Shaping a nanobody against a phage XRE family regulator

A site that mixes charged side chains of both signs, nonpolar patches and exposed backbone asks a binder to match several kinds of chemistry at once. Here that site spans helices and loops of an XRE family transcriptional regulator from unclassified Caudoviricetes.

Target sequence: MKLMSVGELLKDGYLEPSGMSLNELASKLEVSPSSLSRVITGKSVLTVEMAIKLESVWPRKAYTWLHHQLKHQLQEVGYYD

Starting nanobody: QVKLEESGGGLVQAGRSLRLSCAASEHIDSFESMGWFRQAPGKERESVAVIDLPLDSTSYADSVKGRFTISRDNAKKTLYLQMNSLKPEDTAVYYCAALGYYSGSKWSWGQGTQVTVSS

The two are predicted to dock like this:
Amino acid sequence: MKLMSVGELLKDGYLEPSGMSLNELASKLEVSPSSLSRVITGKSVLTVEMAIKLESVWPRKAYTWLHHQLKHQLQEVGYYD
Amino acid sequence: QVKLEESGGGLVQAGRSLRLSCAASEHIDSFESMGWFRQAPGKERESVAVIDLPLDSTSYADSVKGRFTISRDNAKKTLYLQMNSLKPEDTAVYYCAALGYYSGSKWSWGQGTQVTVSS
């Protein structure tokens, strides 16, 4: 079974349940909406800086976001078979 | 579907404690995250405490830090919330929730348990 990407985790686990728009979240994170959209769709990685910024919106710790991203990235290249 | 059943709510005086329990139909380690959320009348549901299970990382809303503790008992498939030094502003319906690992997962929710803190 395919793990959630960190973008899916952010979108389906946090953004959509919160009722915020992408533009509202981008504003809170002080990033462009296109930069945030690229992370959500998996076209860009979640950076350490953005992971830290997420702590200003949700209490989830930055390192748990980054750990999830790492597991998904390893699965995508077949590390776990 | 995961079934989650909360218990332990009630009416308590400010300054007192309650312990909430959440019985899960699946092994706790099968989830990416579990947590407690609350919704006061006329307010949006908010995160109270979450455990991110792969790293056993706990996170708390600022309003409850130092007073509430999330914990779990894997053998009993149970998540707990120890709520100390309760304040009237903690009055809400408290929900247990769990998020799966896999693409397409969404939070599953219990039916909630009422906590009412009188002054």
């Amino acid at each position: 079974m395919k793990l959630m990407s960190v973008g899916e985790l952010l979108k389906d686990g946090y953004l959509e349940p919160s009722g915020m728009s992408l533009n509202e979240l981008a504003s809170k994170l002080e990033v462009s909406p296109s930069s945030l959209s690229r992370v959500i769709t998996g076209k860009s990685v979640l950076t350490v800086e953005m992971a830290i910024k997420l702590e200003s919106v949700w209490p989830r710790k930055a390192y748990t976001w980054l750990h999830h991203q790492l597991k998904h990235q390893l699965q995508e290249v077949g590390y776990y078979d | 579907q995961v079934k989650l059943e909360e218990s332990g709510g009630g009416l308590v005086q400010a300054g007192r404690s309650l312990r909430l329990s959440c019985a899960a139909s699946e092994h706790i380690d099968s989830f990416e995250s579990m947590g407690w959320f609350r919704q006061a009348p006329g307010k949006e549901r908010e995160s109270v405490a979450v455990i991110d299970l792969p790293l056993d990382s706990t996170s708390y809303a600022d309003s409850v830090k130092g007073r509430f503790t999330i914990s779990r008992d894997n053998a009993k498939k149970t998540l707990y919330l120890q709520m100390n030094s309760l304040k009237p502003e903690d009055t809400a319906v408290y929900y247990c929730a769990a998020l799966g690992y896999y693409s397409g997962s969404k939070w599953s929710w219990g039916q909630g348990t009422q906590v009412t803190v009188s002054s």

All structures here are modelled, and every statement about binding is a prediction drawn from them, not a measurement. Residues are numbered sequentially along each chain, with no antibody scheme.

Initially, the nanobody's CDR1 reaches target Arg60 and His68, CDR2 covers the target from Pro59 to His67, and CDR3 runs along its N-terminus. Each step is compared with the working design, the best so far, and its replacements are dropped unless stated otherwise.

What does L55V, a shorter branched side chain in CDR2, do? Predicted binding is about the same, and leucine stays. Valine still rests against target Tyr63 and His67 and adds Thr64, so either nonpolar residue seems to fit.

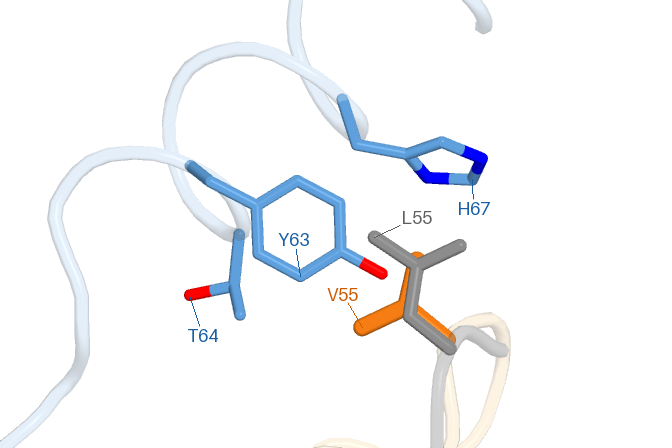
L55V beside target Tyr63, Thr64 and His67, with the old side chain gray, the new one orange and target residues blue. Dashes in these pictures mark polar contacts in a single prediction; a bond that most other predictions lack is treated as absent in the text.

How does S59Y fare in CDR2? It is expected to reduce affinity. Tyrosine keeps contact with target Pro59 but loses serine's hydrogen bond to that residue's backbone, probably because its hydroxyl sits much farther out.

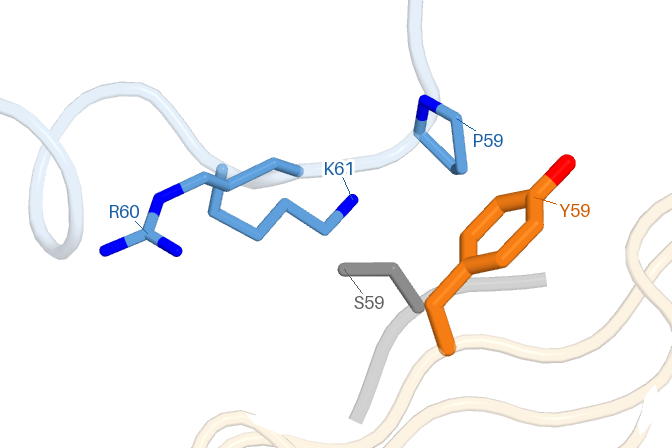
S59Y with target Pro59, Arg60 and Lys61.

What about the same replacement nearby, S57Y? Predicted binding is far weaker. Serine lies against target Tyr63 and hydrogen-bonds to it. The variant cannot be placed reliably on the target, so crowding by the ring is only a guess.

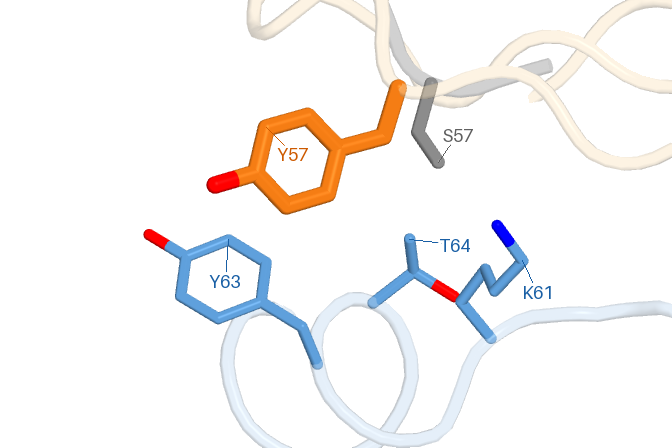
S57Y with target Lys61, Tyr63 and Thr64.

What follows from Y102R and S103Y in CDR3? The pair is predicted to destabilize the complex greatly. Binder Tyr102 had covered target Met1 and Leu3, while Ser103 bonded to the target's Lys2 backbone and Glu8. No dependable model of the new complex emerges, and neither replacement can be singled out.

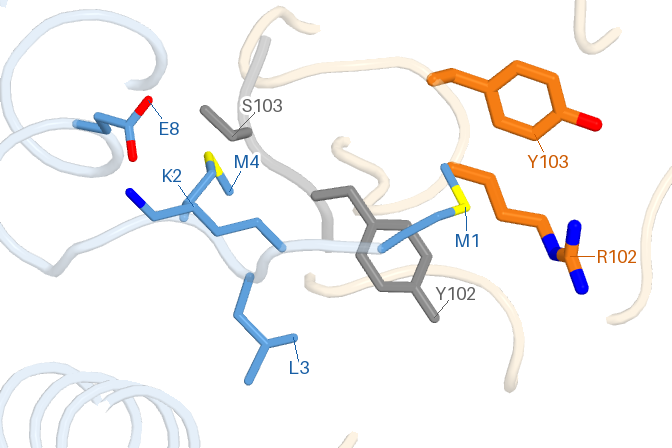
Y102R and S103Y, laid onto the earlier design's pose, with target Met1 to Met4 and Glu8.

How do E32L in CDR1 and S103R in CDR3 compare? They are expected to enhance affinity, and both enter the working design. Arginine preserves the backbone bond to target Lys2 and turns a hydrogen bond with target Glu8 into a salt bridge. Leucine trades glutamate's salt bridge to target Arg60 and contact with His68 for nonpolar contact with target Leu9. Either change could supply the gain.

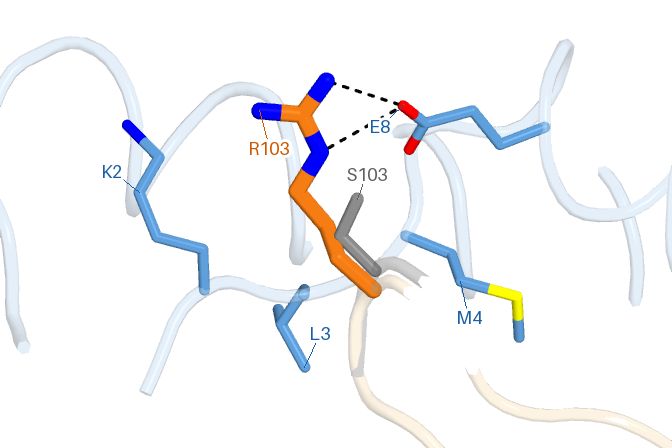
S103R with target Lys2, Leu3, Met4 and Glu8.

What happens with Y101F and R103P in CDR3? This variant is predicted to bind far worse. Phenylalanine retains tyrosine's contacts with target Leu3 and Met4. Proline touches those residues too, but gives up the salt bridge to target Glu8 and the backbone bond to Lys2. Lacking both a charge and a backbone NH, it is the likelier cause.

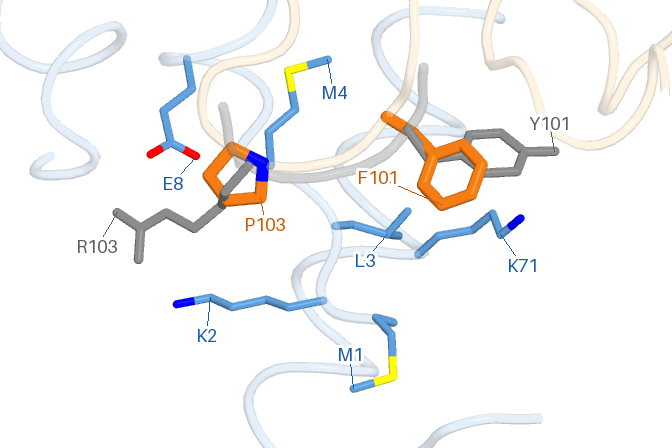
Y101F and R103P with target Met1 to Met4, Glu8 and Lys71.

What does removing that ring with Y101S do? It is predicted to stabilize the complex and is carried forward. Contact with target Leu3 disappears, but the backbone bond to target Met4 remains. The main chain may be what matters here, though the contacts do not explain the improvement.

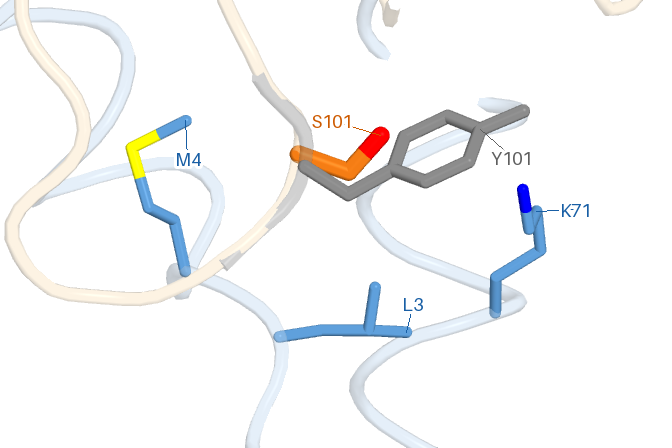
Y101S with target Leu3, Met4 and Lys71.

How do two tyrosines, S59Y and R103Y, fare? Together they are expected to hurt. Binder Tyr59 again loses the bond to the target's Pro59 backbone. Binder Tyr103 keeps the backbone bond to target Lys2 and touches Glu8, but a neutral ring cannot form the salt bridge.

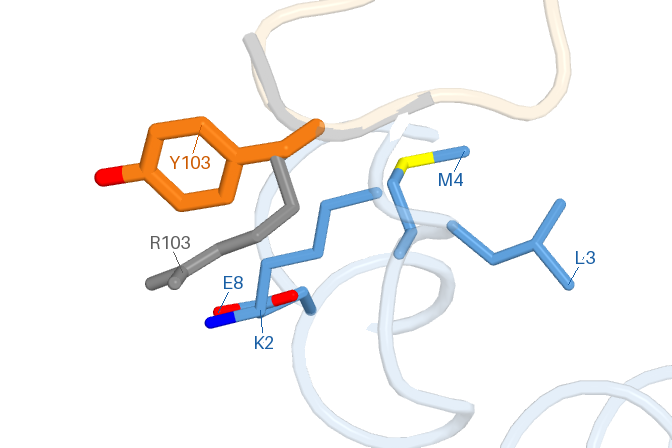
R103Y with target Lys2, Leu3, Met4 and Glu8.

What if CDR2 takes D52W and S57V? Predicted binding is much weaker. The replacements remove the charge that paired with target Arg60 and the hydroxyl that bonded to target Tyr63. Those losses are plausible causes, but the model gives no trustworthy arrangement to inspect.

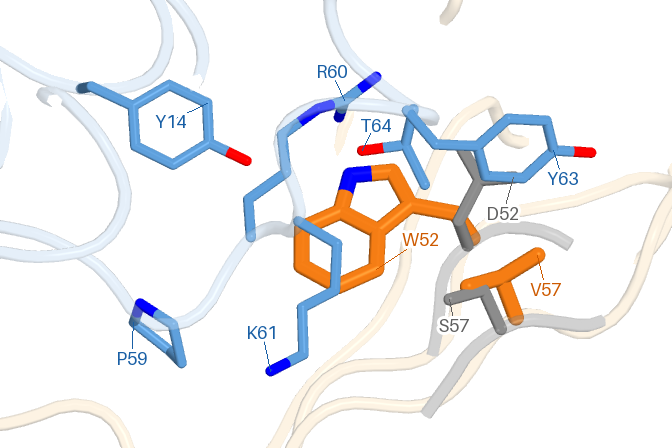
D52W and S57V with target residues including Arg60, Tyr63 and Thr64.

And with D52Y and S57Q at the same positions? The design is predicted to bind worse. Tyrosine hydrogen-bonds to target His67 and the His68 backbone, and glutamine lies against target Lys61, Tyr63 and Thr64. These additions apparently fail to repay the lost salt bridge to Arg60 and hydrogen bond to Tyr63.

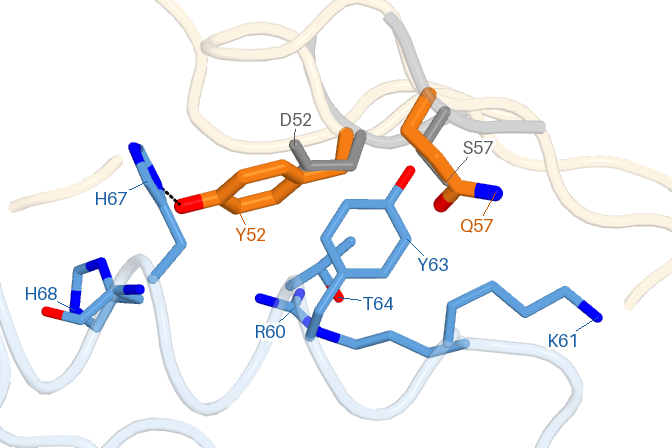
D52Y and S57Q with target Arg60, Lys61, Tyr63, Thr64, His67 and His68.

What comes of S101Y with R103P? The combination is expected to reduce affinity sharply. The restored ring reaches target Met1 and Leu3, while proline again forfeits the links to target Lys2 and Glu8. Since tyrosine was already less favored than serine at binder position 101, both replacements may contribute.

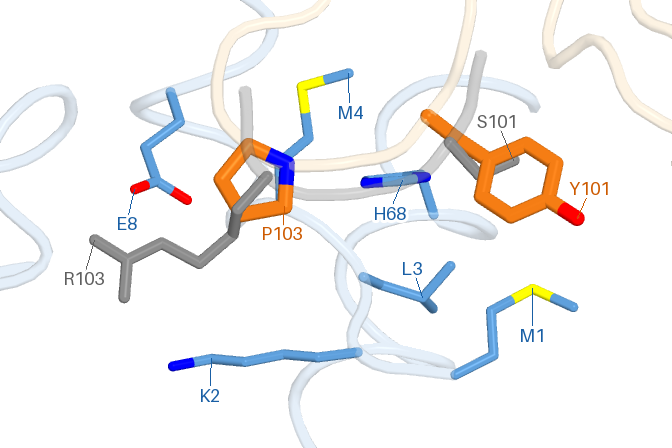
S101Y and R103P with target Met1 to Met4, Glu8 and His68.

How does CDR2 respond to P54E and S57G? They are predicted to destabilize the complex severely. Where proline only grazed target His67 and Lys71, glutamate meets both and forms a salt bridge with Lys71. Glycine, however, loses the hydrogen bond and most contact with target Tyr63. That loss, perhaps with a floppier loop, may outweigh the new charge pair.

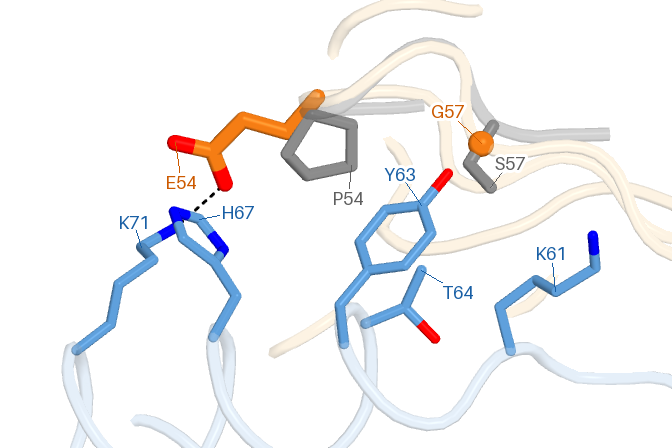
P54E and S57G with target residues including Tyr63, His67 and Lys71.

What do S57Y and S59D do together? Predicted binding is weaker. Tyrosine leans on target Lys61 instead of bonding to Tyr63. Aspartate stays against target Pro59 without the backbone bond, plausibly because a carboxylate cannot donate a hydrogen as serine does.

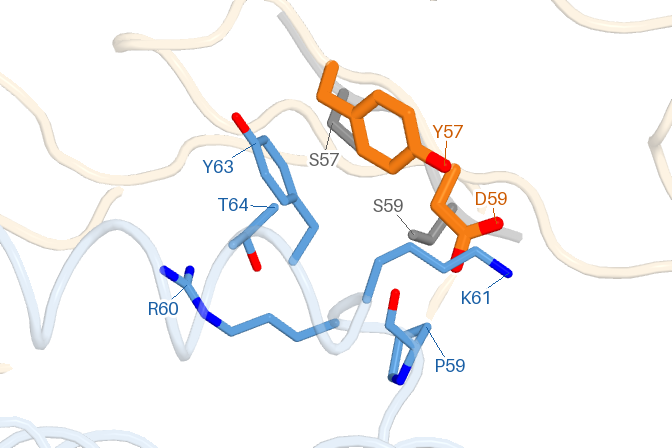
S57Y and S59D with target Pro59, Arg60, Lys61, Tyr63 and Thr64.

What is the effect of Y102R alone? It is expected to hurt. Tyrosine spans target Met1, Lys2 and Leu3, whereas arginine touches only Met1. A broad ring seems to cover this stretch better than a flexible, charged chain.

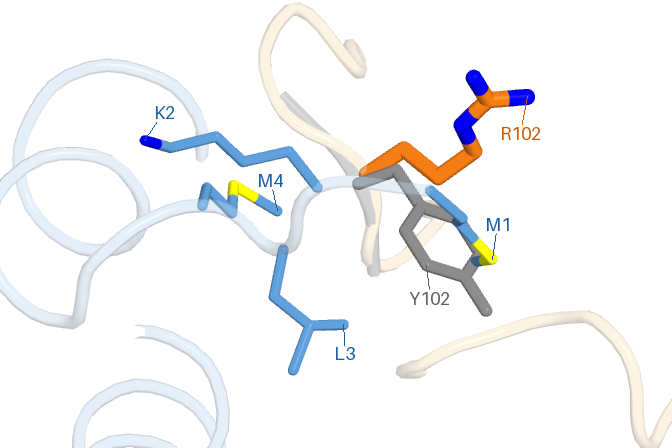
Y102R with target Met1, Lys2, Leu3 and Met4.

How do S33F in CDR1 and G100R in CDR3 fare? The variant is predicted to bind much worse. Phenylalanine meets target Tyr14 and Arg60 but loses serine's hydrogen bond to Arg60. The new arginine, like glycine, hardly reaches target Met4, and binder Tyr102 loses contact with target Lys2. The two effects cannot be separated.

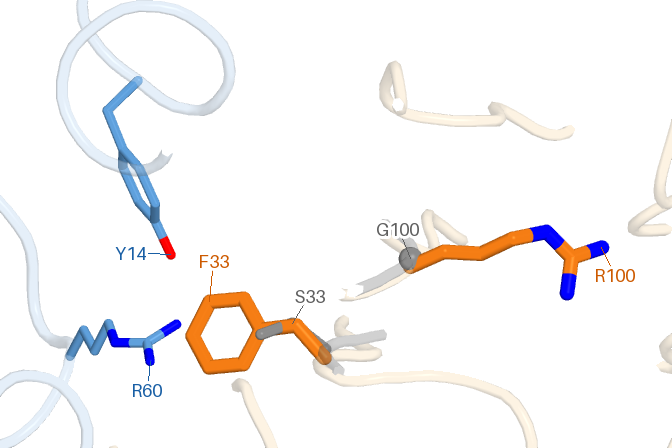
S33F and G100R with target Tyr14 and Arg60.

What about G100W by itself? It is expected to reduce affinity. Tryptophan only brushes target Met4, as glycine did, and binder Tyr102 again parts from target Lys2. Bulk here may disturb the shape of CDR3 while adding no useful contact.

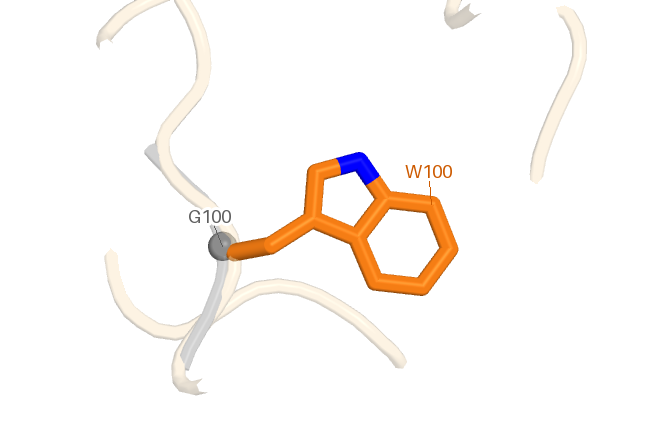
G100W, with no target residue near enough to be drawn.

What results from the conservative pair L32I in CDR1 and K106R in CDR3? Predicted binding is far stronger, and both join the working design. Isoleucine keeps contact with target Leu9 and adds His68. Lysine had no steady partner, but arginine lies against target Asp12 in a salt bridge, perhaps helped by its broad guanidinium group. The gain belongs to the pair.

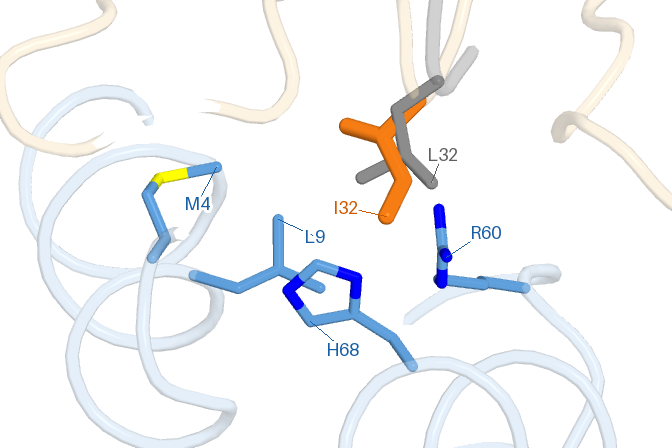
L32I with target Met4, Leu9, Arg60 and His68.

What do D52Q in CDR2 and Y102D in CDR3 bring? They are expected to hurt greatly. Glutamine reduces the salt bridge with target Arg60 to a hydrogen bond. Aspartate retains target Met1 but loses Lys2 and Leu3, as arginine did there, again suggesting that the ring matters.

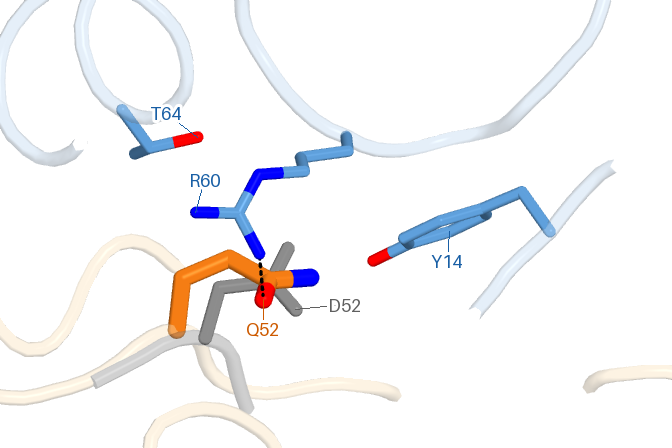
D52Q with target Tyr14, Arg60 and Thr64.

The best design overall carries E32I, Y101S, S103R and K106R. It is predicted to bind far better than the starting nanobody, and its interface is modelled with confidence.

Final sequence: QVKLEESGGGLVQAGRSLRLSCAASEHIDSFISMGWFRQAPGKERESVAVIDLPLDSTSYADSVKGRFTISRDNAKKTLYLQMNSLKPEDTAVYYCAALGSYRGSRWSWGQGTQVTVSS

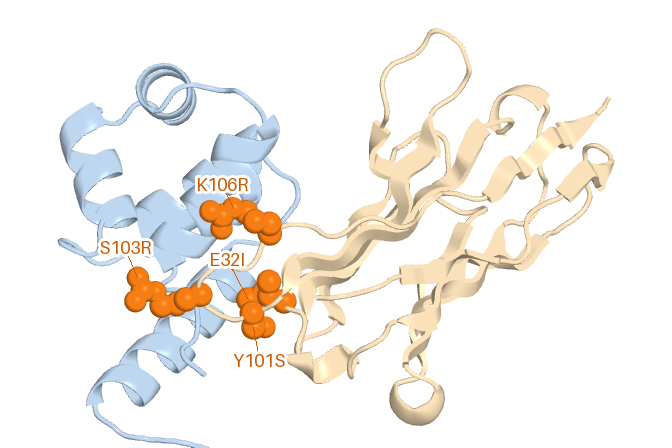
The final complex, with the target pale blue, the binder pale orange and side chains that differ from the start as orange spheres.

The predictions favor a CDR3 that pairs its backbone with the target's N-terminus, through binder Ser101 to target Met4 and binder Arg103 to target Lys2, with the Tyr102 ring between them. They favor arginines at binder positions 103 and 106 facing target Glu8 and Asp12, and a branched nonpolar residue at 32 against target Leu9 and His68, although these gains all came in pairs. Binder Trp107, never varied, bonds to the target's Gly13 backbone.

In CDR2, the preferred pattern is Asp52 opposite target Arg60, a nonpolar residue at 55, and small serines at 57 and 59 beside target Tyr63 and Pro59. The predictions argue against proline at binder position 103, a charge in place of the ring at 102, bulk at 52, 57, 59 or 100, and giving up the bond to target Tyr63 for contacts elsewhere.